The target was the High potential iron-sulfur proteins family profile domain-containing protein from Oceanospirillales.

Target sequence: MQSRRDFLKKTAIGASLIPLATVSLADDKVVSVDEPMAKNFGYILNAADAKGEEKYQAGQKCENCVLYVEGNKGCNLFQGRQVNPEGWCRAWALKPGTTL

Starting nanobody, numbered sequentially rather than by an antibody scheme: QVQLVESGGGLVQAGGSLRLSCAASGSSFKTILVGWYRQAPGKQRDFLAVIVRTGLTSYADSVKGRFTISRDNAKNTAYLQMNSLKVEDTAVYYCAALIYSRTLRQYWGQGTQVTVSS

This is the structural model for those sequences.
Amino acid sequence: MQSRRDFLKKTAIGASLIPLATVSLADDKVVSVDEPMAKNFGYILNAADAKGEEKYQAGQKCENCVLYVEGNKGCNLFQGRQVNPEGWCRAWALKPGTTL
Amino acid sequence: QVQLVESGGGLVQAGGSLRLSCAASGSSFKTILVGWYRQAPGKQRDFLAVIVRTGLTSYADSVKGRFTISRDNAKNTAYLQMNSLKVEDTAVYYCAALIYSRTLRQYWGQGTQVTVSS
């Protein structure tokens, strides 16, 4: 059966408390600055805090990066998991066909 | 069209080394990022290493220190050097790449078997 977790907890209103309280989809879907890959690439939530980084130039942010996925705030470096659109990391490269 | 071609898999004794290659072929493209993954029977595909076009890398803890990813942008090829191989490294190894030509697209290789014998 289906578990209580039936249908991926996508249901749930009323009596189905499990999808809201138990499944931390935000944790699975959102990149943490503390995880190893994020640390290795220097991922930070606010690009303005990247001033000490050698490769950083003002205007660079996840939202204008070639790796950014429009529509769901995803990043291809992190396999589509969400990043902060105002964030930055050392893998940043300008999305082709755009300007800062 | 871009194709990824993997090579270098095979049988090796524990403690040995193998070098895998992932070559992207086609014209007028840039390889933005290449990753290596592996999948043992009955298990999920596990991330191993990634390298971006600028040369920055990241590794899974299980292979850090033993595996090294590198790339040659002129040849559009990425490499995974695997040293100190263990029986638990036995798996099908896959490369994946994000490649820009007119759009950014994800490609996967078909996989190459690595078998480590004791």
């Amino acid at each position: 059966m289906q578990s209580r977790r039936d249908f991926l907890k996508k249901t749930a209103i009323g009596a189905s408390l499990i999808p809201l309280a138990t499944v931390s989809l935000a944790d699975d879907k959102v990149v943490s600055v503390d995880e190893p890959m994020a640390k290795n690439f220097g991922y930070i939530l606010n690009a303005a805090d990247a001033k000490g980084e050698e490769k950083y130039q003002a205007g660079q942010k996840c939202e204008n990066c070639v790796l950014y996925v429009e529509g769901n705030k995803g990043c291809n470096l992190f396999q589509g998991r969400q990043v902060n659109p105002e964030g930055w990391c050392r893998a940043w490269a300008l999305k082709p066909g755009t300007t800062l | 069209q871009v194709q990824l071609v993997e090579s270098g898999g095979g049988l090796v004794q524990a403690g040995g080394s193998l070098r895998l290659s992932c070559a992207a072929s086609g014209s007028s493209f840039k390889t933005i990022l290449v990753g290596w993954y592996r999948q043992a029977p009955g298990k999920q595909r596990d991330f191993l290493a990634v390298i971006v076009r600028t040369g920055l890398t990241s590794y899974a803890d299980s292979v850090k220190g033993r595996f090294t990813i590198s790339r040659d942008n002129a040849k559009n090829t990425a490499y995974l050097q695997m040293n100190s191989l263990k029986v638990e490294d036995t798996a099908v190894y896959y490369c994946a790449a994000l490649i820009y030509s007119r759009t950014l697209r994800q490609y996967w290789g078909q996989g190459t078997q690595v078998t480590v014998s004791s």

All structures and binding effects described here were computed, and none was measured.

The first design made the substitution S58T in CDR2, where the serine hydrogen-bonded to target N40 and lay against F41, both helical residues. The substitution was predicted to be neutral with respect to affinity. The variant could not be placed reliably on the target, so the role of the added methyl group remained unclear. The starting nanobody stayed the working design.

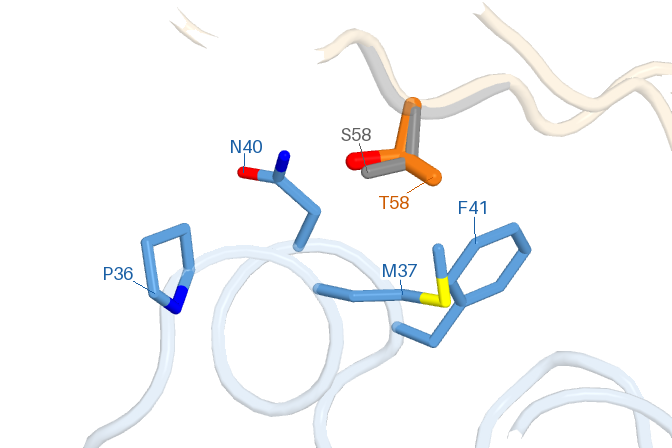
S58T laid onto the earlier pose, with the old side chain gray, the new one orange, and target P36, M37, N40 and F41 blue. Throughout, dashed lines are the polar contacts of just the one model drawn; a bond that most other predictions lack is treated as absent in the text.

The next design paired S58D at the same site with Y59T, replacing a CDR2 tyrosine that only grazed target N40. Predicted binding by this variant surpassed that of the working design, and both substitutions were carried forward. In a shifted pose, D58 rested on target M37 and F41, while T59 made no lasting contact. Binder I32 reached target V66 and binder F47 reached target Q79, although binder V50 left target F41. The repositioning may explain the gain, but neither substitution could be credited alone.

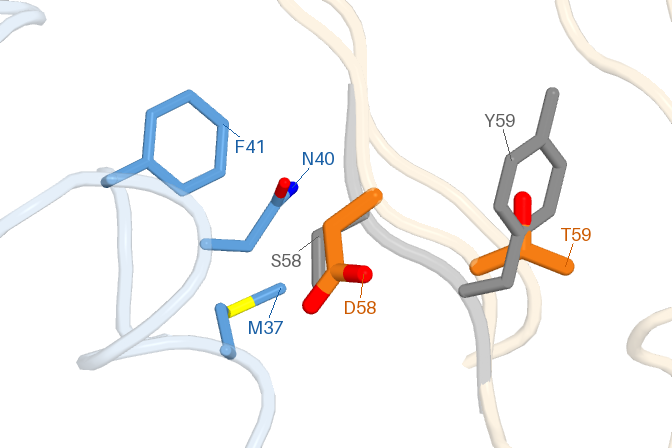
S58D and Y59T near target M37, N40 and F41, with the old binder laid onto the new pose.

Q106E altered a CDR3 glutamine that lay against target P19 and L20 and hydrogen-bonded to the backbone of L20 and A21. In the computational screen, it was predicted to leave binding essentially unchanged, and it was not kept. The pose moved, and the glutamate held no stable contact. Glutamate cannot donate hydrogen bonds as glutamine does, but the lack of a penalty suggested that these contacts mattered little.

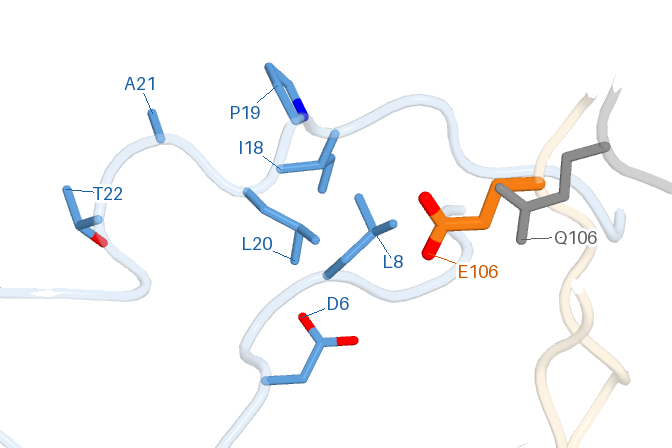
Q106E beside target P19, L20, A21 and T22.

A96Y and L98M were tried together in CDR3, where A96 touched target L20 and L98 touched target N76. With the pair introduced, modelled affinity fell sharply, and both were dropped. No dependable pose emerged. A tyrosine ring may have been too large for the alanine's space, or flexible methionine may have fitted less well than leucine, but the effects could not be separated.

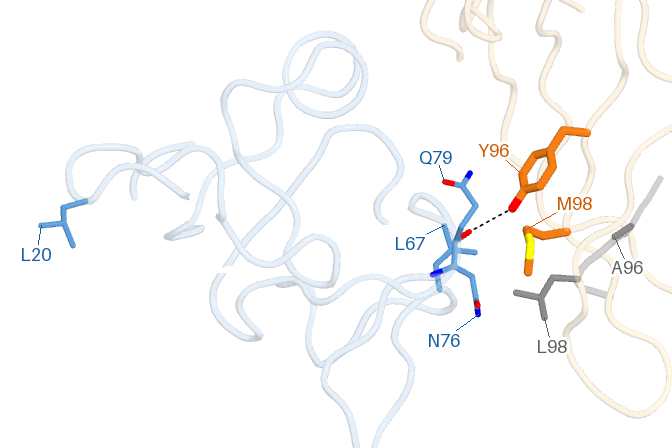
A96Y and L98M with target L20, L67, N76 and Q79.

I32M replaced the CDR1 isoleucine that sat against V66 in a target loop. The substitution was predicted to reduce affinity and was set aside. Its pose was uncertain, leaving no new contacts to interpret. Methionine is also hydrophobic, so the site may have depended on isoleucine's compact, branched shape.

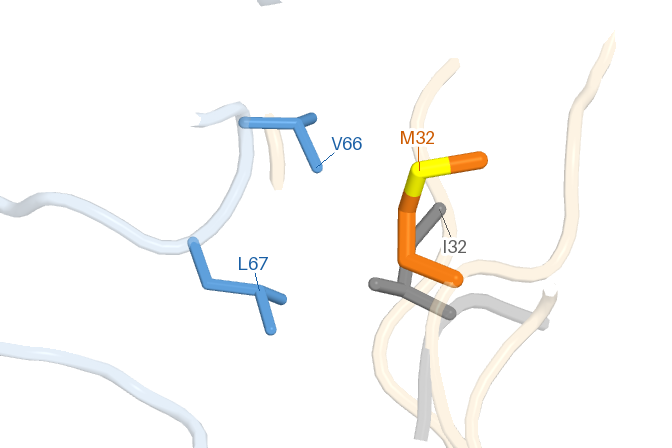
I32M near target V66 and L67.

V50F changed a CDR2 valine that rested on target L77. Computed binding by this variant trailed that of the working design by a wide margin, and the valine stayed. The complex could not be modelled with confidence. Crowding was a plausible cause, since a rigid phenyl ring needs much more room than valine.

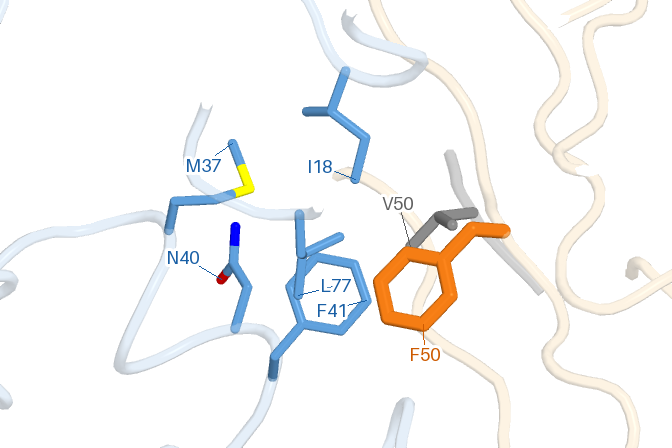
V50F among target M37, N40, F41 and L77.

Q106K returned to the CDR3 glutamine that contacted target P19, L20 and A21. It was predicted to strengthen binding greatly and joined the working design. The lysine had no persistent target contact, but framework Y37 of the binder now lay against target Q79 and hydrogen-bonded to it. Shedding the glutamine's contacts was unlikely to be the whole explanation, because glutamate had shed them without benefit. An indirect effect of the positive charge was possible, though the contacts did not establish one.

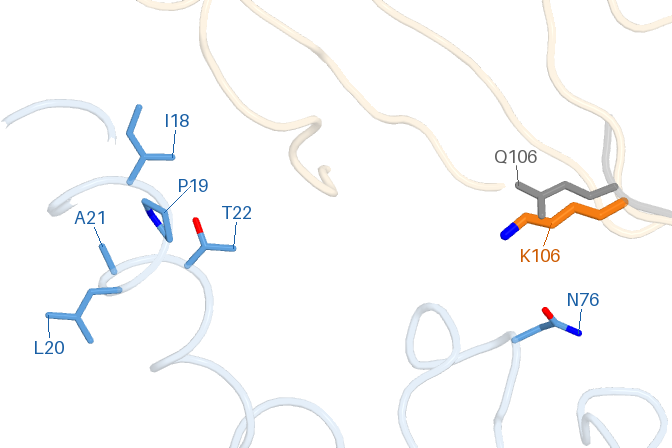
Q106K with target P19, L20, A21 and N76.

L33V shortened a CDR1 leucine that spanned the target loop residues L67, N76 and L77. With valine introduced, predicted affinity fell steeply, and the leucine was retained. V33 still met both target leucines but no longer reached N76. As the pose shifted, binder I32 moved from target V66 to L67, and binder Y37 and F47 lost their packing against target Q79. New contacts from binder V52 to target F41 and binder L104 to target L67 did not compensate. Leucine's extra reach probably helped seat the binder across these loops.

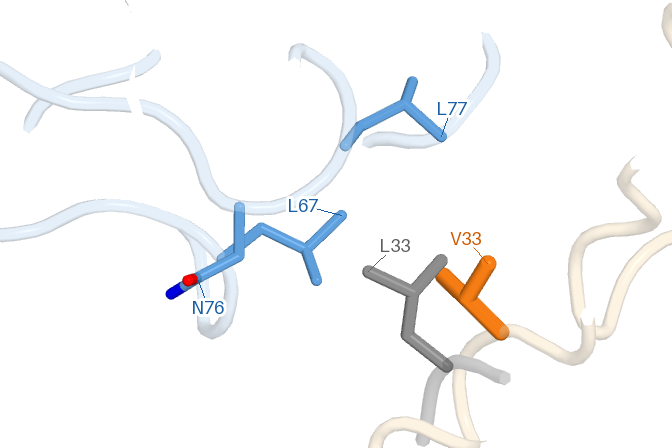
L33V facing target L67, N76 and L77.

L98N put a polar side chain of similar size in place of the CDR3 leucine touching target N76. The substitution was computed to be about neutral for affinity and was not adopted. The asparagine stayed against N76 and added a hydrogen bond to it. Binder V52 and L104 gained contacts, binder I32 traded target V66 for L67, and binder F47 left target Q79. The new bond may only have repaid the cost of taking a polar group out of water.

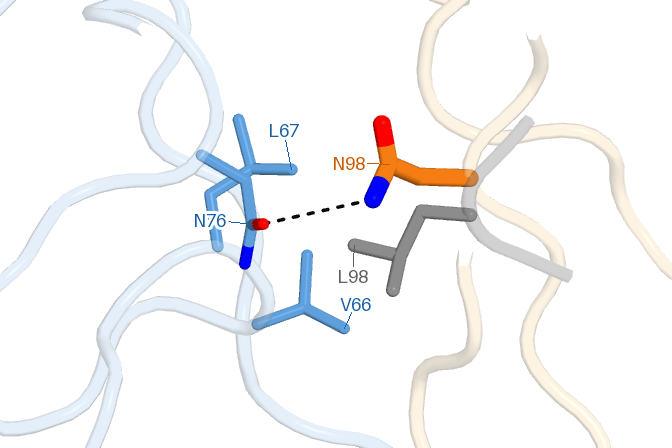
L98N beside target V66, L67 and N76.

The following design combined D58S and L98S. In the working design, D58 lay against target M37 and F41 and by now hydrogen-bonded to N40, while L98 touched target N76. Predicted binding by the variant trailed that of the working design, so neither substitution was kept. S58 preserved the aspartate's contacts, whereas S98 only brushed N76. The pose shifted, bringing new contacts for binder I32, V52 and Y100 but parting binder F47 from target Q79 and breaking the bond from the binder's T57 backbone to target N40. Poorer filling at position 98 was a reasonable suspect, although D58S could also have contributed.

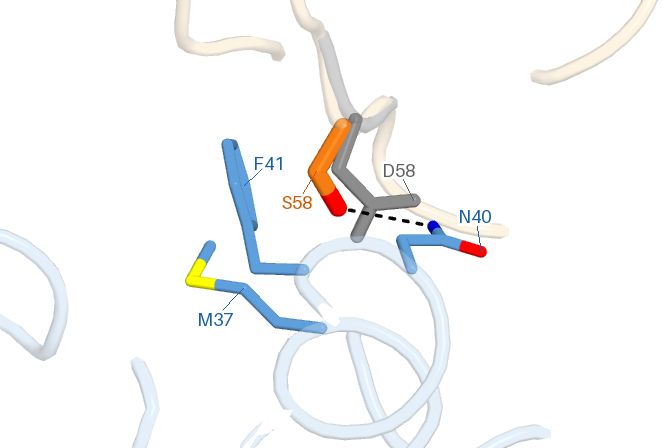
D58S near target M37, N40 and F41, with the old binder laid onto the new pose.

L56R exchanged a CDR2 leucine that lay against target F41 and R90. The screen predicted that it would weaken binding severely, and it was discarded. The arginine kept contact with F41 and hydrogen-bonded to the backbone of target N40, but it brought a positive charge close to R90. Elsewhere, binder V52 gained target F41 and binder L33 lost target N76. Giving up leucine's nonpolar fit against R90, compounded by charge repulsion, probably outweighed the added bond.

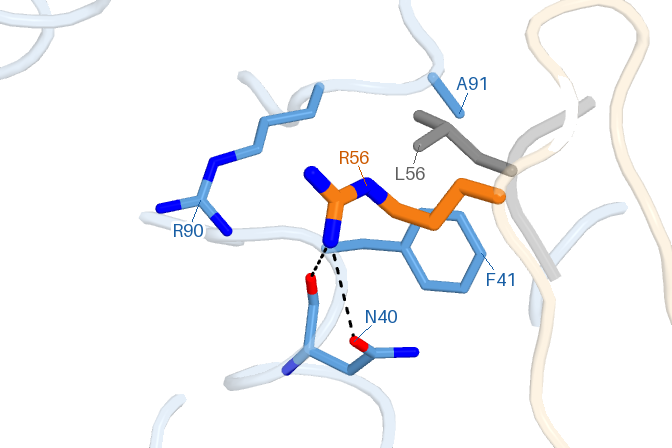
L56R with target N40, F41, R90 and A91.

T57S removed a methyl group from a CDR2 residue whose contact was a backbone hydrogen bond to target N40. With serine introduced, modelled affinity rose markedly, and this variant became the working design. The backbone bond survived, binder V50 regained target F41, and binder D58 settled against target N40, although binder Y37 lost its hydrogen bond to target Q79. The unbranched side chain may have let CDR2 fit more closely around the target helix.

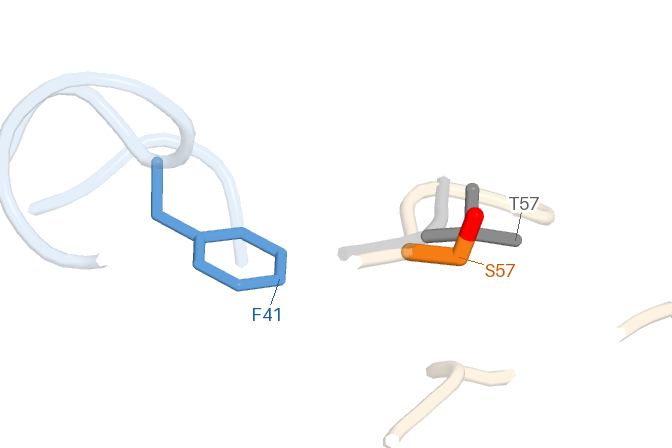
T57S near target F41.

D58W placed a large aromatic residue where the CDR2 aspartate touched target M37, N40 and F41. The substitution was predicted to have little effect on affinity, and the aspartate stayed. Tryptophan maintained those contacts and extended to target P36, while binder V50 lost target F41. The gain and loss may have cancelled, and the result suggested that this position had spare room and did not require a negative charge.

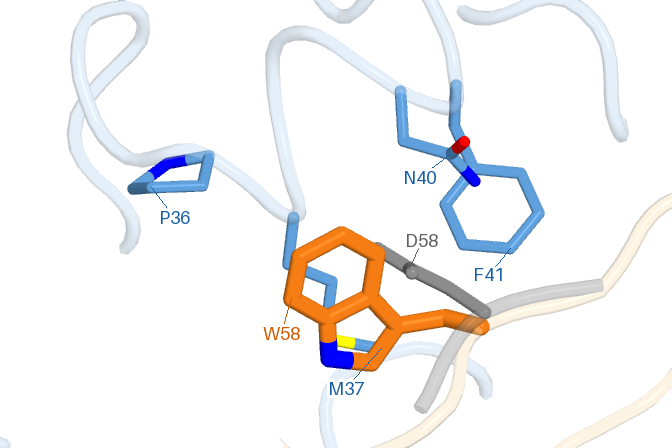
D58W against target P36, M37, N40 and F41.

L104V shortened the CDR3 leucine resting on target V66. Computed binding by the variant resembled that of the working design, which was left as it was. The valine touched both V66 and P96 of the target, binder L98 gained target L67, and binder L33 lost target N76. This nonpolar patch seemed to accept either branched side chain.

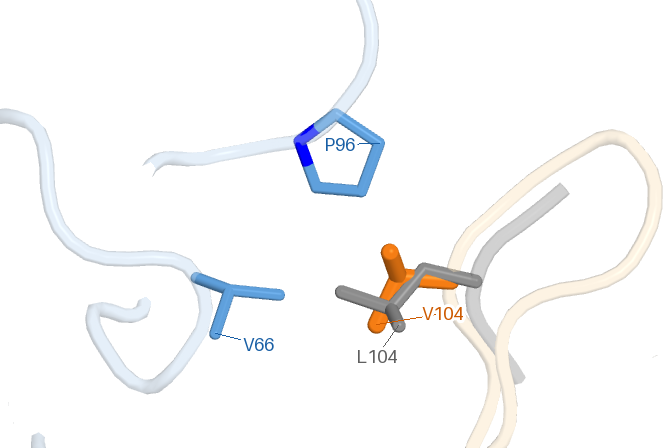
L104V beside target V66 and P96.

R102E reversed the charge of a CDR3 residue that had no regular contact with the target. It was predicted to leave binding much as it was and was not carried forward. The glutamate likewise stayed clear of the target, so its charge probably mattered little. Binder L33 again lost target N76 without a penalty, suggesting that this contact alone did not explain the L33V result.

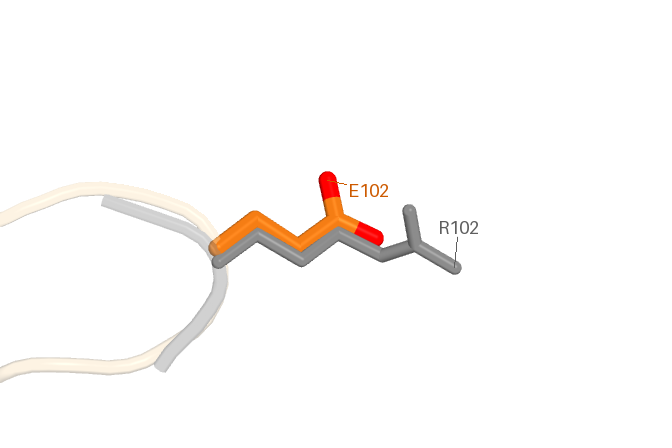
R102E, with no target residue close enough to be drawn.

L56N revisited the CDR2 leucine lying against target F41 and R90. With asparagine introduced, predicted affinity fell heavily, and the substitution was rejected. N56 touched F41 but not R90, and the pose moved. Binder L33 lost target N76, binder F47 lost target Q79, and the binder's S57 backbone lost its bond to target N40. Since an uncharged polar residue also fared poorly, the common cause at position 56 was probably the loss of leucine's hydrophobic packing rather than repulsion alone.

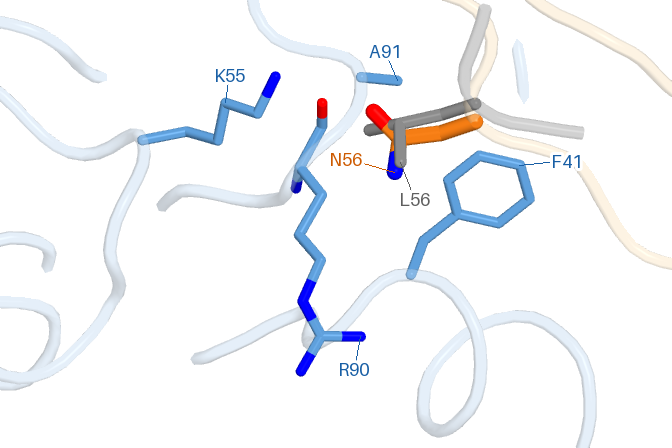
L56N with target F41, K55, R90 and A91.

L98K introduced a long, charged side chain at the CDR3 position touching target N76. The substitution was predicted to reduce affinity drastically and was not kept. In a shifted pose, the lysine lay against target L67 instead of N76. Binder L104 moved from target V66 to V69, and binder R102 reached target P96. Because asparagine had been tolerated, lysine's length or charge beside a nonpolar surface was a likelier problem than polarity itself.

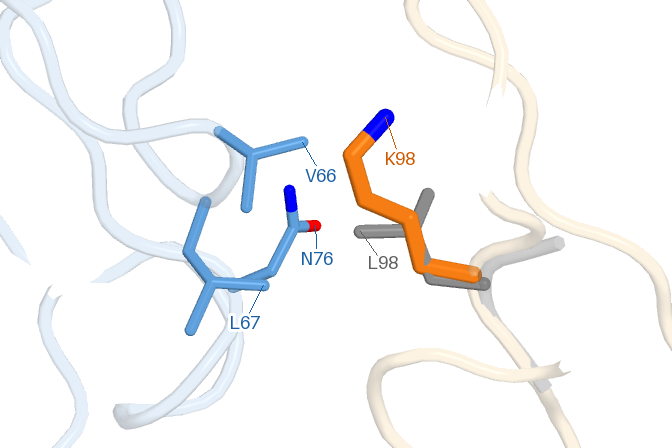
L98K near target V66, L67 and N76.

The best design overall carried T57S, S58D, Y59T and Q106K. It was predicted to bind far better than the starting nanobody, with a confidently modelled interface.

Final sequence: QVQLVESGGGLVQAGGSLRLSCAASGSSFKTILVGWYRQAPGKQRDFLAVIVRTGLSDTADSVKGRFTISRDNAKNTAYLQMNSLKVEDTAVYYCAALIYSRTLRKYWGQGTQVTVSS

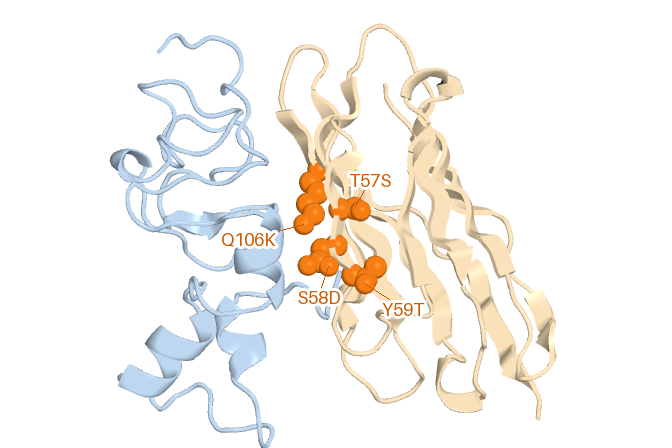
The whole final complex, with the target pale blue, the binder pale orange, and side chains that differ from the start as orange spheres.

Taken together, the predictions favored a largely hydrophobic binder surface covering the target helix at M37, N40 and F41 and the neighboring loops. On the helix side, they favored binder L56 against target F41 and R90, a compact V50 against target F41 and L77, and serine at binder position 57, whose backbone bonded to target N40. Binder position 58 accepted aspartate or tryptophan, with T59 beside it. Binder V52 on target A91, Y100 on target P96, and framework Y37 and F47 on target Q79 also formed part of the interface, though none was varied.

Across the target loops, the predictions favored branched aliphatic residues, with binder I32 on target V66 and binder L33 on target L67, N76 and L77. Leucine or asparagine suited binder position 98 against target N76, and leucine or valine suited position 104 against target V66. Lysine was preferred at binder position 106 despite making no stable contact. The predictions argued against an aromatic ring at binder position 50, arginine or asparagine at 56, valine at 33, methionine at 32, lysine at 98, and the pairs A96Y with L98M and D58S with L98S.